# Designing a nanobody against a DJ-1/PfpI domain protein

The target is a DJ-1/PfpI domain-containing protein from Bacillales, possibly one domain of a longer chain. Its binding site is built from loops and neighbouring helices, and mixes acidic, polar and hydrophobic side chains.

Target sequence: MKKTAVLIYPQYSEYELSVALSILMQGEKPVITIGLNNLPIRGESGLTCLTDTTIDEVNLEEIDSLLLTGCMDILALEGKKEIFEFISRIESKATVIGSISSSPYLLANAGLLNGKKYTIGMTEENREKSGVFEKENYSEELVVQDGKLITARGRGFIRFGVCFGKALNLKFDENWYKE

Starting nanobody (VHH) sequence: QVQLQESGGGLVQAGGSLRLSCAASGRTFTNLIMGWYRQAPGKEREFVATISSSGYTIYADSVKGRFTISRDNAKNTVYLQMNSLKPEDTAVYYCAARKPDGGSGWPRQPRAYDYWGQGTQVTVSS

This is the structural model for those sequences.
Amino acid sequence: MKKTAVLIYPQYSEYELSVALSILMQGEKPVITIGLNNLPIRGESGLTCLTDTTIDEVNLEEIDSLLLTGCMDILALEGKKEIFEFISRIESKATVIGSISSSPYLLANAGLLNGKKYTIGMTEENREKSGVFEKENYSEELVVQDGKLITARGRGFIRFGVCFGKALNLKFDENWYKE
Amino acid sequence: QVQLQESGGGLVQAGGSLRLSCAASGRTFTNLIMGWYRQAPGKEREFVATISSSGYTIYADSVKGRFTISRDNAKNTVYLQMNSLKPEDTAVYYCAARKPDGGSGWPRQPRAYDYWGQGTQVTVSS
């Protein structure tokens, strides 16, 4: 069974990954964590991740899905061409791409939101200033799926994880995440 | 409620240094993300630096290497050490704070911050 890639970068949001990771575990979907380099990466809430591999070392033939989480300063990644090149390469391999909170900005910069419905926790003014979003395709919904792309607001992290697991056809009990 | 009070502004020659302070009161300082913004006459308020509750720092490109943000949780104070000052650094400097609410990715934007100080003037003469 091919792996879900989880890209990790400085100040990543631990809680936004939580339900998706739990659902991947229930569905017996292997996970591979990928960093921009081999240094430990501290999350925004203080959990430090030593990733399994790096964007330079990973074997893309082992991967069929991508999971992106928000971070404290998504704009710090804007100048790192290697992240966008990696996302583009993995897109051709991925059957599902999940991107929550601020991370759909990375998909937009990689050109992957062109012609696709999406959401992001970003004001209309700032989406326009960025120049990388299509105004007509923005949705205010908590979770938006368009083909293999799933985008979500950070507070929608439960529904996001459920949607991601369903898109992968995984076996899991979504009632576990309900009260 | 959080109240923020800046100090340490003033007139300085180009190449000089200043240290700004922002004292926070009311809420536990250690839980807040703190930032510095500045506004020159006729310009929009612009991002300078942010420090997270855990000490992670973010800087505007225009100040990297010259400015250092730090915090002293015992004194409920955040600092901005400004070195190698240039005339274009002339502005009113504002302290700002917000709760850590996860994943938003927009600490550089003024709308991310819930609490603001009154500002302190920094003037750099050539």

Residues are numbered sequentially along each chain, not by an antibody scheme. Every structure and effect described here is computed, not measured. Each mutant is made from, and compared with, the current lead, meaning the best design so far.

## CDR3 and CDR2 near target Glu44 and Gln11

Problem 1: Does G102W in CDR3 reduce the binder's affinity for the target?

Solution: Yes, predicted affinity decreases. Binder Gly102 only grazes target Tyr15 and Glu44, and with tryptophan there the nanobody cannot be placed reliably. The loop may lack room for a large ring or need glycine's flexibility, so Gly102 stays.

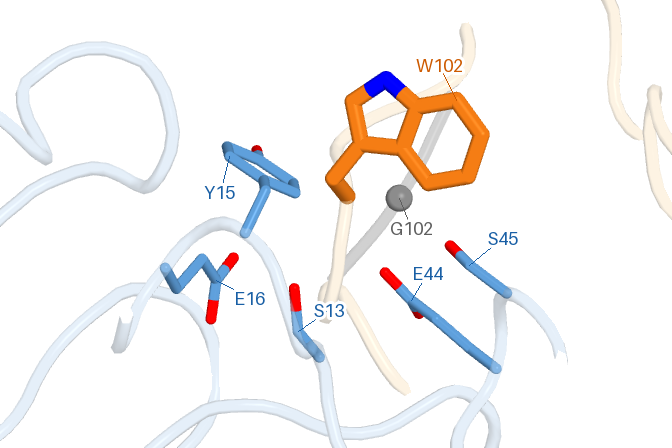
G102W near target Tyr15, Glu16 and Glu44, with the old side chain in gray, the new one in orange and target residues in blue. Only one of the repeated predictions is pictured each time, with dashes for its possible hydrogen bonds; the discussion ignores those that don't recur across predictions.

Problem 2: Do P100Y and A112G, both in CDR3, undermine what the current lead already does well?

Solution: No, they are predicted to build on it, and both are carried forward. Binder Pro100 has no consistent contact, whereas Tyr100 lies against target Glu44 and hydrogen-bonds to it. Nearby, the backbone of binder Gly103 trades its bond to target Glu44 for bonds to Glu16 and Cys71, and the backbone of binder Ser104 gains one to target Ser101.

Binder position 112 has no lasting contact before or after. Tyrosine, whose hydroxyl suits a carboxylate, is the likelier contributor, but neither replacement is tested alone.

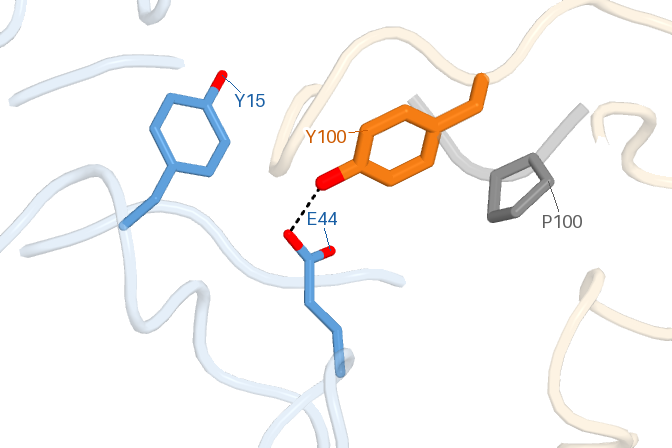
P100Y beside target Tyr15 and Glu44.

Problem 3: Do Y56H in CDR2 and Y100L in CDR3 give better affinity than the current lead has?

Solution: No, predicted affinity is far poorer. In the lead, binder Tyr56 rests on target Gln11 and Met72 while binder Tyr100 bonds to target Glu44. The mutant has no dependable binding geometry. Histidine offers a smaller ring and leucine has no hydroxyl, so either could be responsible.

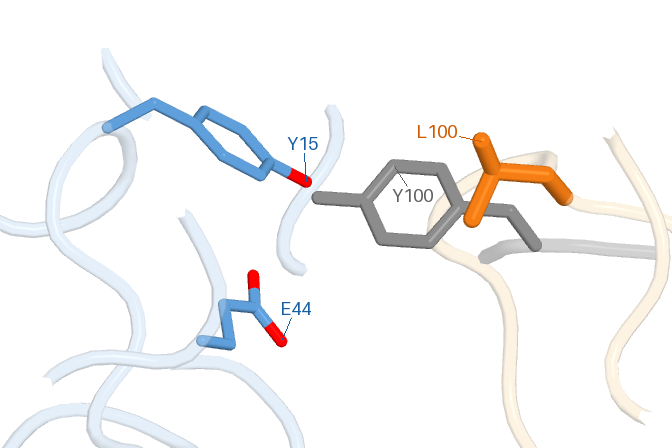
Y100L, laid onto the earlier design's pose, beside target Tyr15 and Glu44.

## Around target Asp73 and Ser101

Problem 4: Rate I58V in CDR2 together with R108G in CDR3: helps, hurts, or neutral?

Solution: The pair hurts badly in the prediction. In the lead, binder Ile58 sits against target Asp73, and binder Arg108 forms a salt bridge with the same residue. The mutant's placement is uncertain. Valine shortens one side chain and glycine removes the other, which plausibly loosens the hold on this aspartate.

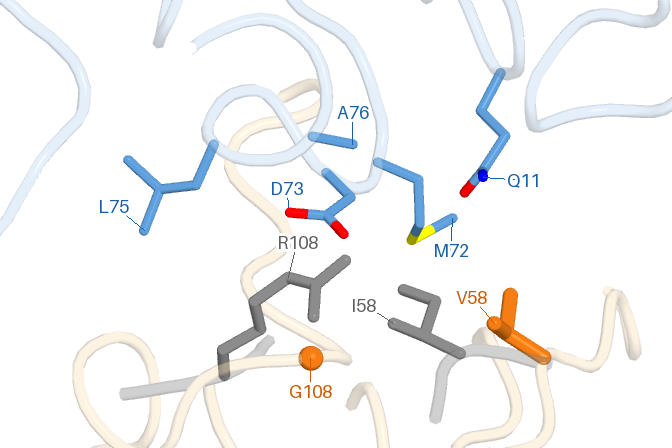
I58V and R108G around target Met72, Asp73 and Leu75.

Problem 5: Do the CDR3 replacements G103Y and R108Q reduce affinity?

Solution: Yes, computed affinity falls steeply. The backbone of binder Gly103 hydrogen-bonds to target Glu16, Cys71, Ser101 and Ser102, a close approach that probably leaves no space for tyrosine. Glutamine also lacks the charge for a salt bridge to target Asp73. No convincing complex emerges, and the two effects cannot be separated.

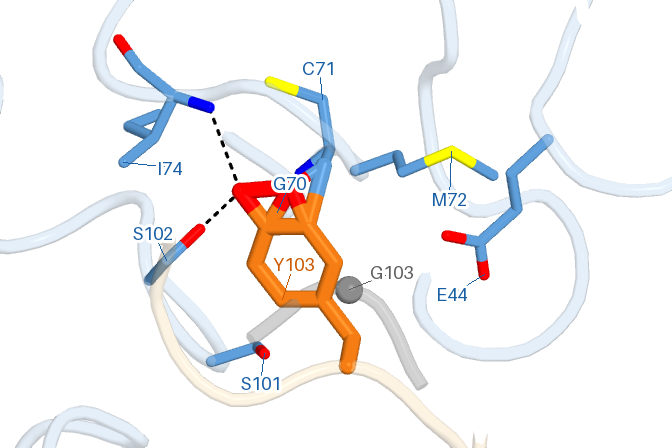
G103Y among target Glu44, Cys71, Ser101 and Ser102.

Problem 6: Do G103K and S104Y in CDR3 undermine the current lead's strengths?

Solution: Yes, they are predicted to undermine them severely. Binder Gly103 and Ser104 both bond to target Ser101 through their backbones, and the mutant finds no well-defined position. Larger side chains may hold this stretch of main chain away from its partners, though neither replacement is isolated.

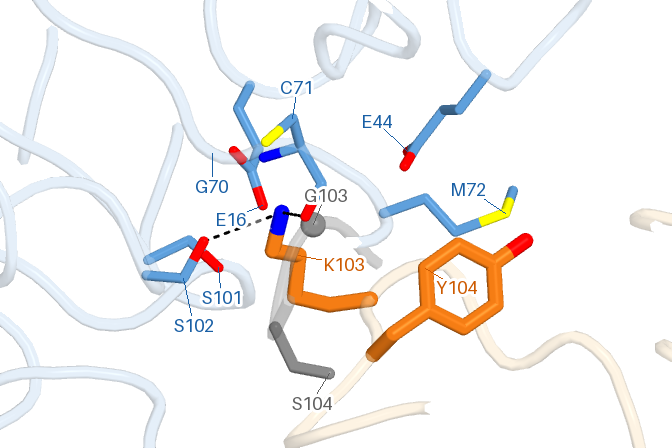
G103K and S104Y near target Glu16, Cys71, Ser101 and Ser102.

## The CDR3 arginines facing target Glu125 and Asp73

Problem 7: Does R111G give better affinity than the current lead has?

Solution: Yes, predicted affinity is better, and this mutant becomes the lead. Binder Arg111 forms a salt bridge with target Glu125, whereas Gly111 merely brushes target Thr123 and Asn126. Meanwhile, binder Gln109 gains a hydrogen bond to target Asn126. A salt bridge does not always repay the cost of ordering a long side chain and displacing water, and glycine may let the loop settle more comfortably.

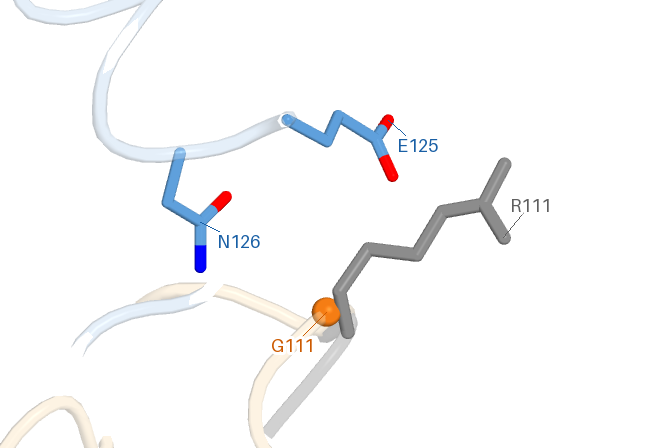
R111G beside target Glu125 and Asn126.

Problem 8: Rate R108Y: helps, hurts, or neutral?

Solution: It hurts modelled binding. Binder Tyr108 hydrogen-bonds to target Asp73 and leans on Leu75, but arginine's salt bridge is gone. Binder Ile58 also loses contact with target Met72, binder Pro107 with target Asp73, and binder Trp106 its bond to the backbone of target Gly121. A neutral hydrogen bond seems an inadequate substitute for the charge pair here.

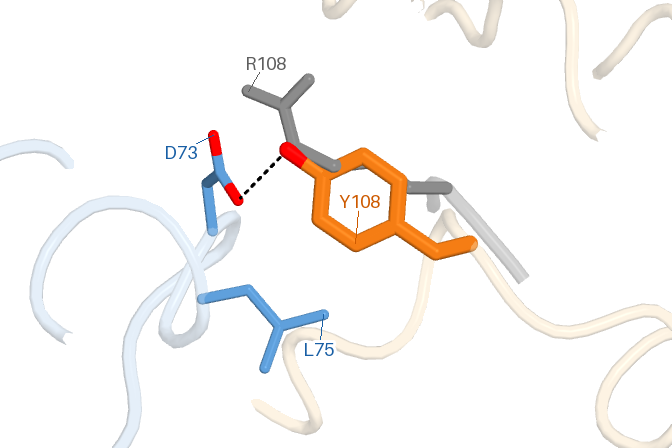
R108Y beside target Asp73 and Leu75.

## Around target Met72, Gln11 and Glu44

Problem 9: Does I33V in CDR1 reduce affinity?

Solution: No, predicted affinity increases, and valine is kept. Binder Ile33 presses on target Met72, while Val33, one carbon smaller, touches it only lightly in this mutant. Less bulk may ease crowding, but the contacts alone do not explain the gain.

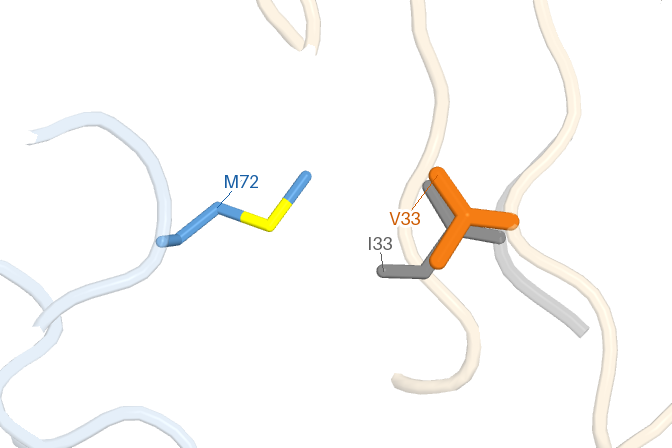
I33V beside target Met72.

Problem 10: Do Y56Q in CDR2 and Y100N in CDR3 undermine what the current lead does well?

Solution: Yes, and the computed loss is large. In the lead, binder Tyr56 covers target Gln11 and Met72, while binder Tyr100 meets target Tyr15 and bonds to Glu44. The mutant cannot be positioned with confidence. Both amides can still hydrogen-bond, which suggests that ring surface or reach matters at one or both positions.

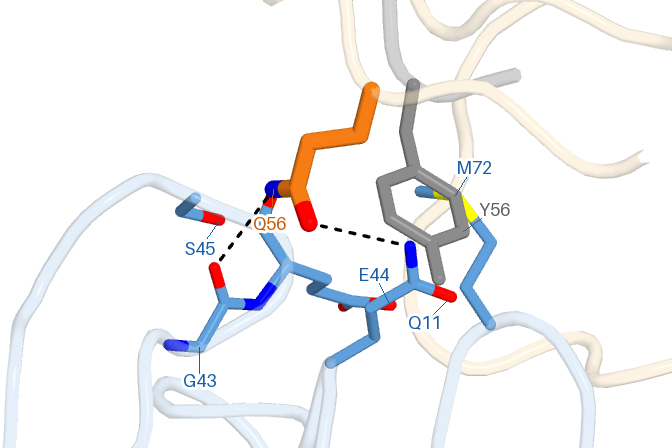
Y56Q near target Gln11, Glu44 and Met72.

Problem 11: Does K99R in CDR3 give better affinity than the current lead has?

Solution: No, predicted affinity is poorer. Neither lysine nor arginine at binder position 99 keeps up a contact with the target, and both are positively charged. The contacts leave this result unexplained.

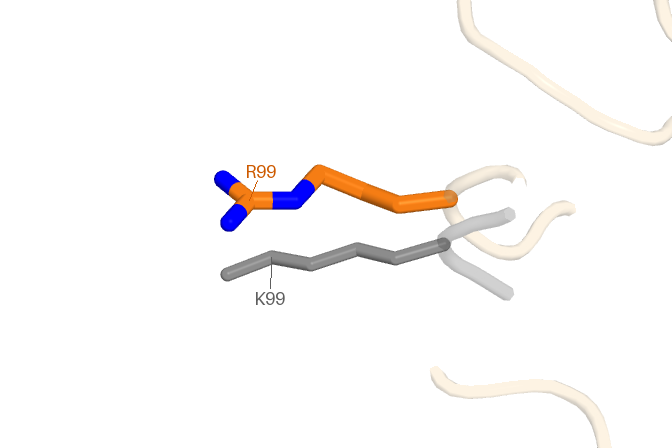
K99R, with no target residue close enough to be drawn.

Problem 12: Rate Y56T in CDR2: helps, hurts, or neutral?

Solution: It hurts predicted binding greatly. Binder Thr56 still reaches target Met72 but loses tyrosine's contact with Gln11, and the backbone of binder Gly103 switches from target Glu16 to Glu44. This single replacement shows that position 56 matters in its own right. A need for tyrosine's long, broad side chain would also fit the histidine and glutamine mutants.

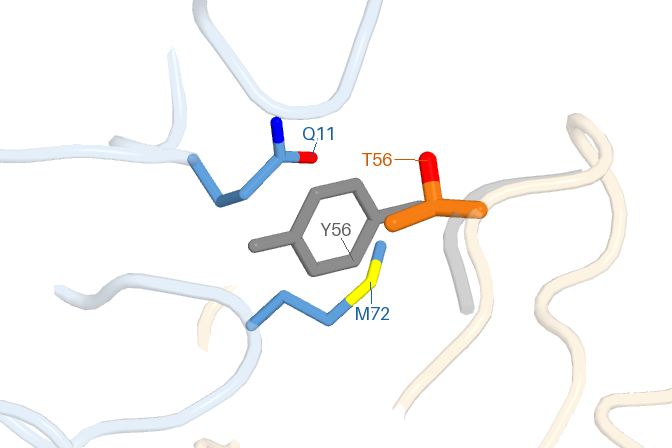
Y56T beside target Gln11 and Met72.

## Along the target stretch from Met72 to Leu75

Problem 13: Does R108D in CDR3 reduce affinity?

Solution: Yes, predicted affinity drops sharply. Binder Arg108 lies against target Asp73 in a salt bridge, and the mutant yields no trustworthy arrangement. Aspartate would put two negative charges side by side. All the mutants that remove this arginine fare worse, consistent with a need for its positive charge.

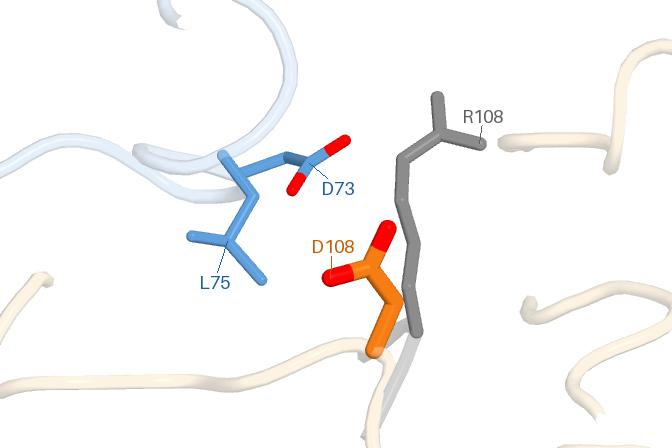
R108D beside target Asp73 and Leu75.

Problem 14: Does R98F in CDR3 undermine the current lead's hold on the target?

Solution: No, it is predicted to strengthen it, and the replacement is carried forward. Binder Arg98 has no persistent contact, and Phe98 only skims target Met72. However, binder Tyr100 now lies against that methionine and hydrogen-bonds to its backbone, while binder Ser52 and Ile58 lose touch with it. Phenylalanine may therefore act indirectly, by reorganizing the loop.

Binder Gly103 also switches from target Glu16 to Glu44. The same switch accompanies Y56T, so it is a poor guide to the outcome.

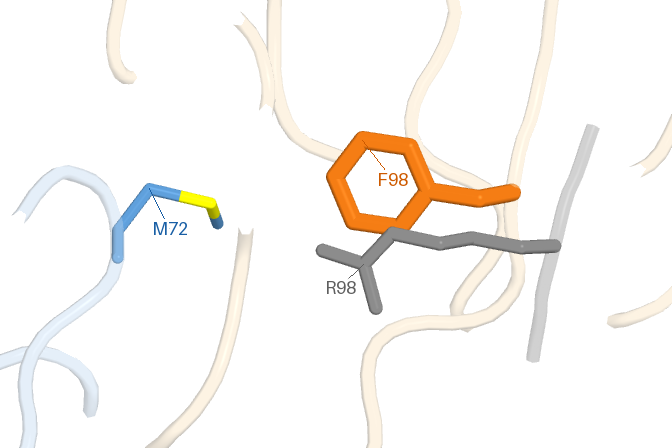
R98F beside target Met72.

Problem 15: Do V33I in CDR1 and P107V in CDR3 give better affinity than the current lead has?

Solution: No, computed affinity is far poorer. Binder position 33 contacts target Met72 either way, and binder Val107 adds Met72 to proline's contact with target Asp73. Binder Ser52 regains target Met72, and binder Gly105 gains backbone bonds to target Cys71 and Ile74. Yet binder Tyr56 and Tyr100 both lose their contacts with the methionine.

New contacts evidently do not guarantee improvement. V33I reverses an earlier gain, and removing proline may relax a useful loop shape, but the share of each is unknown.

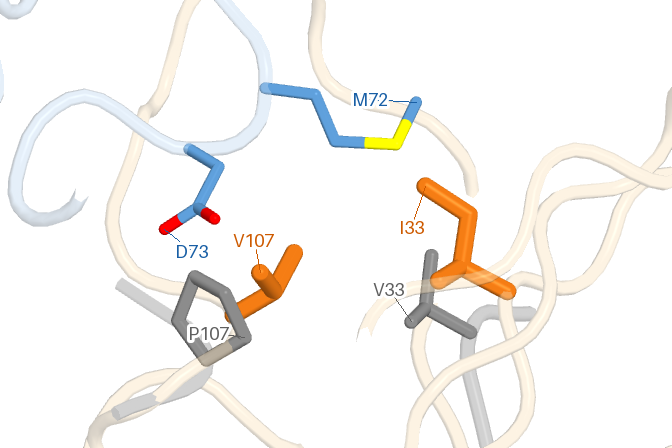
P107V and V33I near target Met72 and Asp73.

Problem 16: Rate W106L in CDR3: helps, hurts, or neutral?

Solution: It hurts predicted affinity. Binder Trp106 nestles among target Ile74, Leu75, Ser102, Tyr105, Ile120 and Met122, and hydrogen-bonds to the backbone of Gly121. Leucine reaches only target Leu75, Met122 and Asn126, and binder Ser104 no longer rests on target Ser101 and Ser102. Leucine probably underfills this largely hydrophobic pocket, and its side chain cannot donate a hydrogen bond.

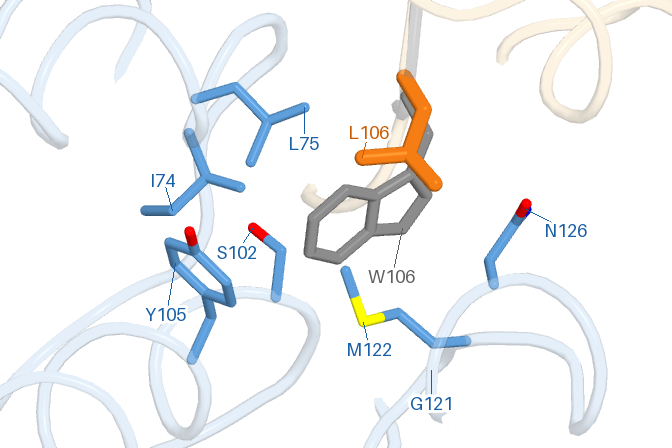
W106L among target Ile74, Leu75, Tyr105, Gly121 and Met122.

## The whole interface

The best design is the mutant from Problem 14, carrying I33V, R98F, P100Y, R111G and A112G. It ranks far above the starting nanobody, and its interface is predicted with confidence.

Final sequence: QVQLQESGGGLVQAGGSLRLSCAASGRTFTNLVMGWYRQAPGKEREFVATISSSGYTIYADSVKGRFTISRDNAKNTVYLQMNSLKPEDTAVYYCAAFKYDGGSGWPRQPGGYDYWGQGTQVTVSS

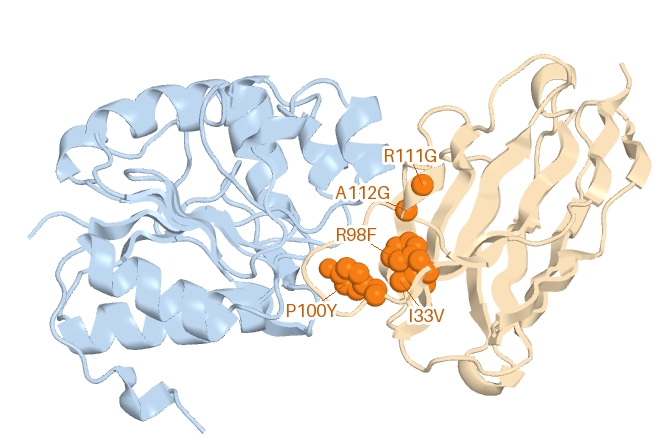
The whole final complex, with the target in pale blue, the binder in pale orange and side chains that differ from the start as orange spheres.

The predictions favor an interface carried mainly by CDR3. Binder Trp106 supplies a large ring for the hydrophobic pocket, Arg108 a positive charge for target Asp73, and Tyr100 a hydrogen-bonding aromatic for target Glu44 and Met72. Small residues at binder positions 103 and 104 and proline at 107 also appear preferred, though that evidence comes from paired replacements.

Outside CDR3, the predictions favor binder Tyr56 across target Gln11 and Met72, and valine over isoleucine at binder position 33, with Ile58 retained against target Asp73. Where contact is light, they prefer binder Phe98 and Gly111 to arginine, and they also prefer lysine at 99. They argue against adding bulk at binder positions 102 to 104, shrinking the aromatics at 56 and 106, and removing or reversing the charge at 108.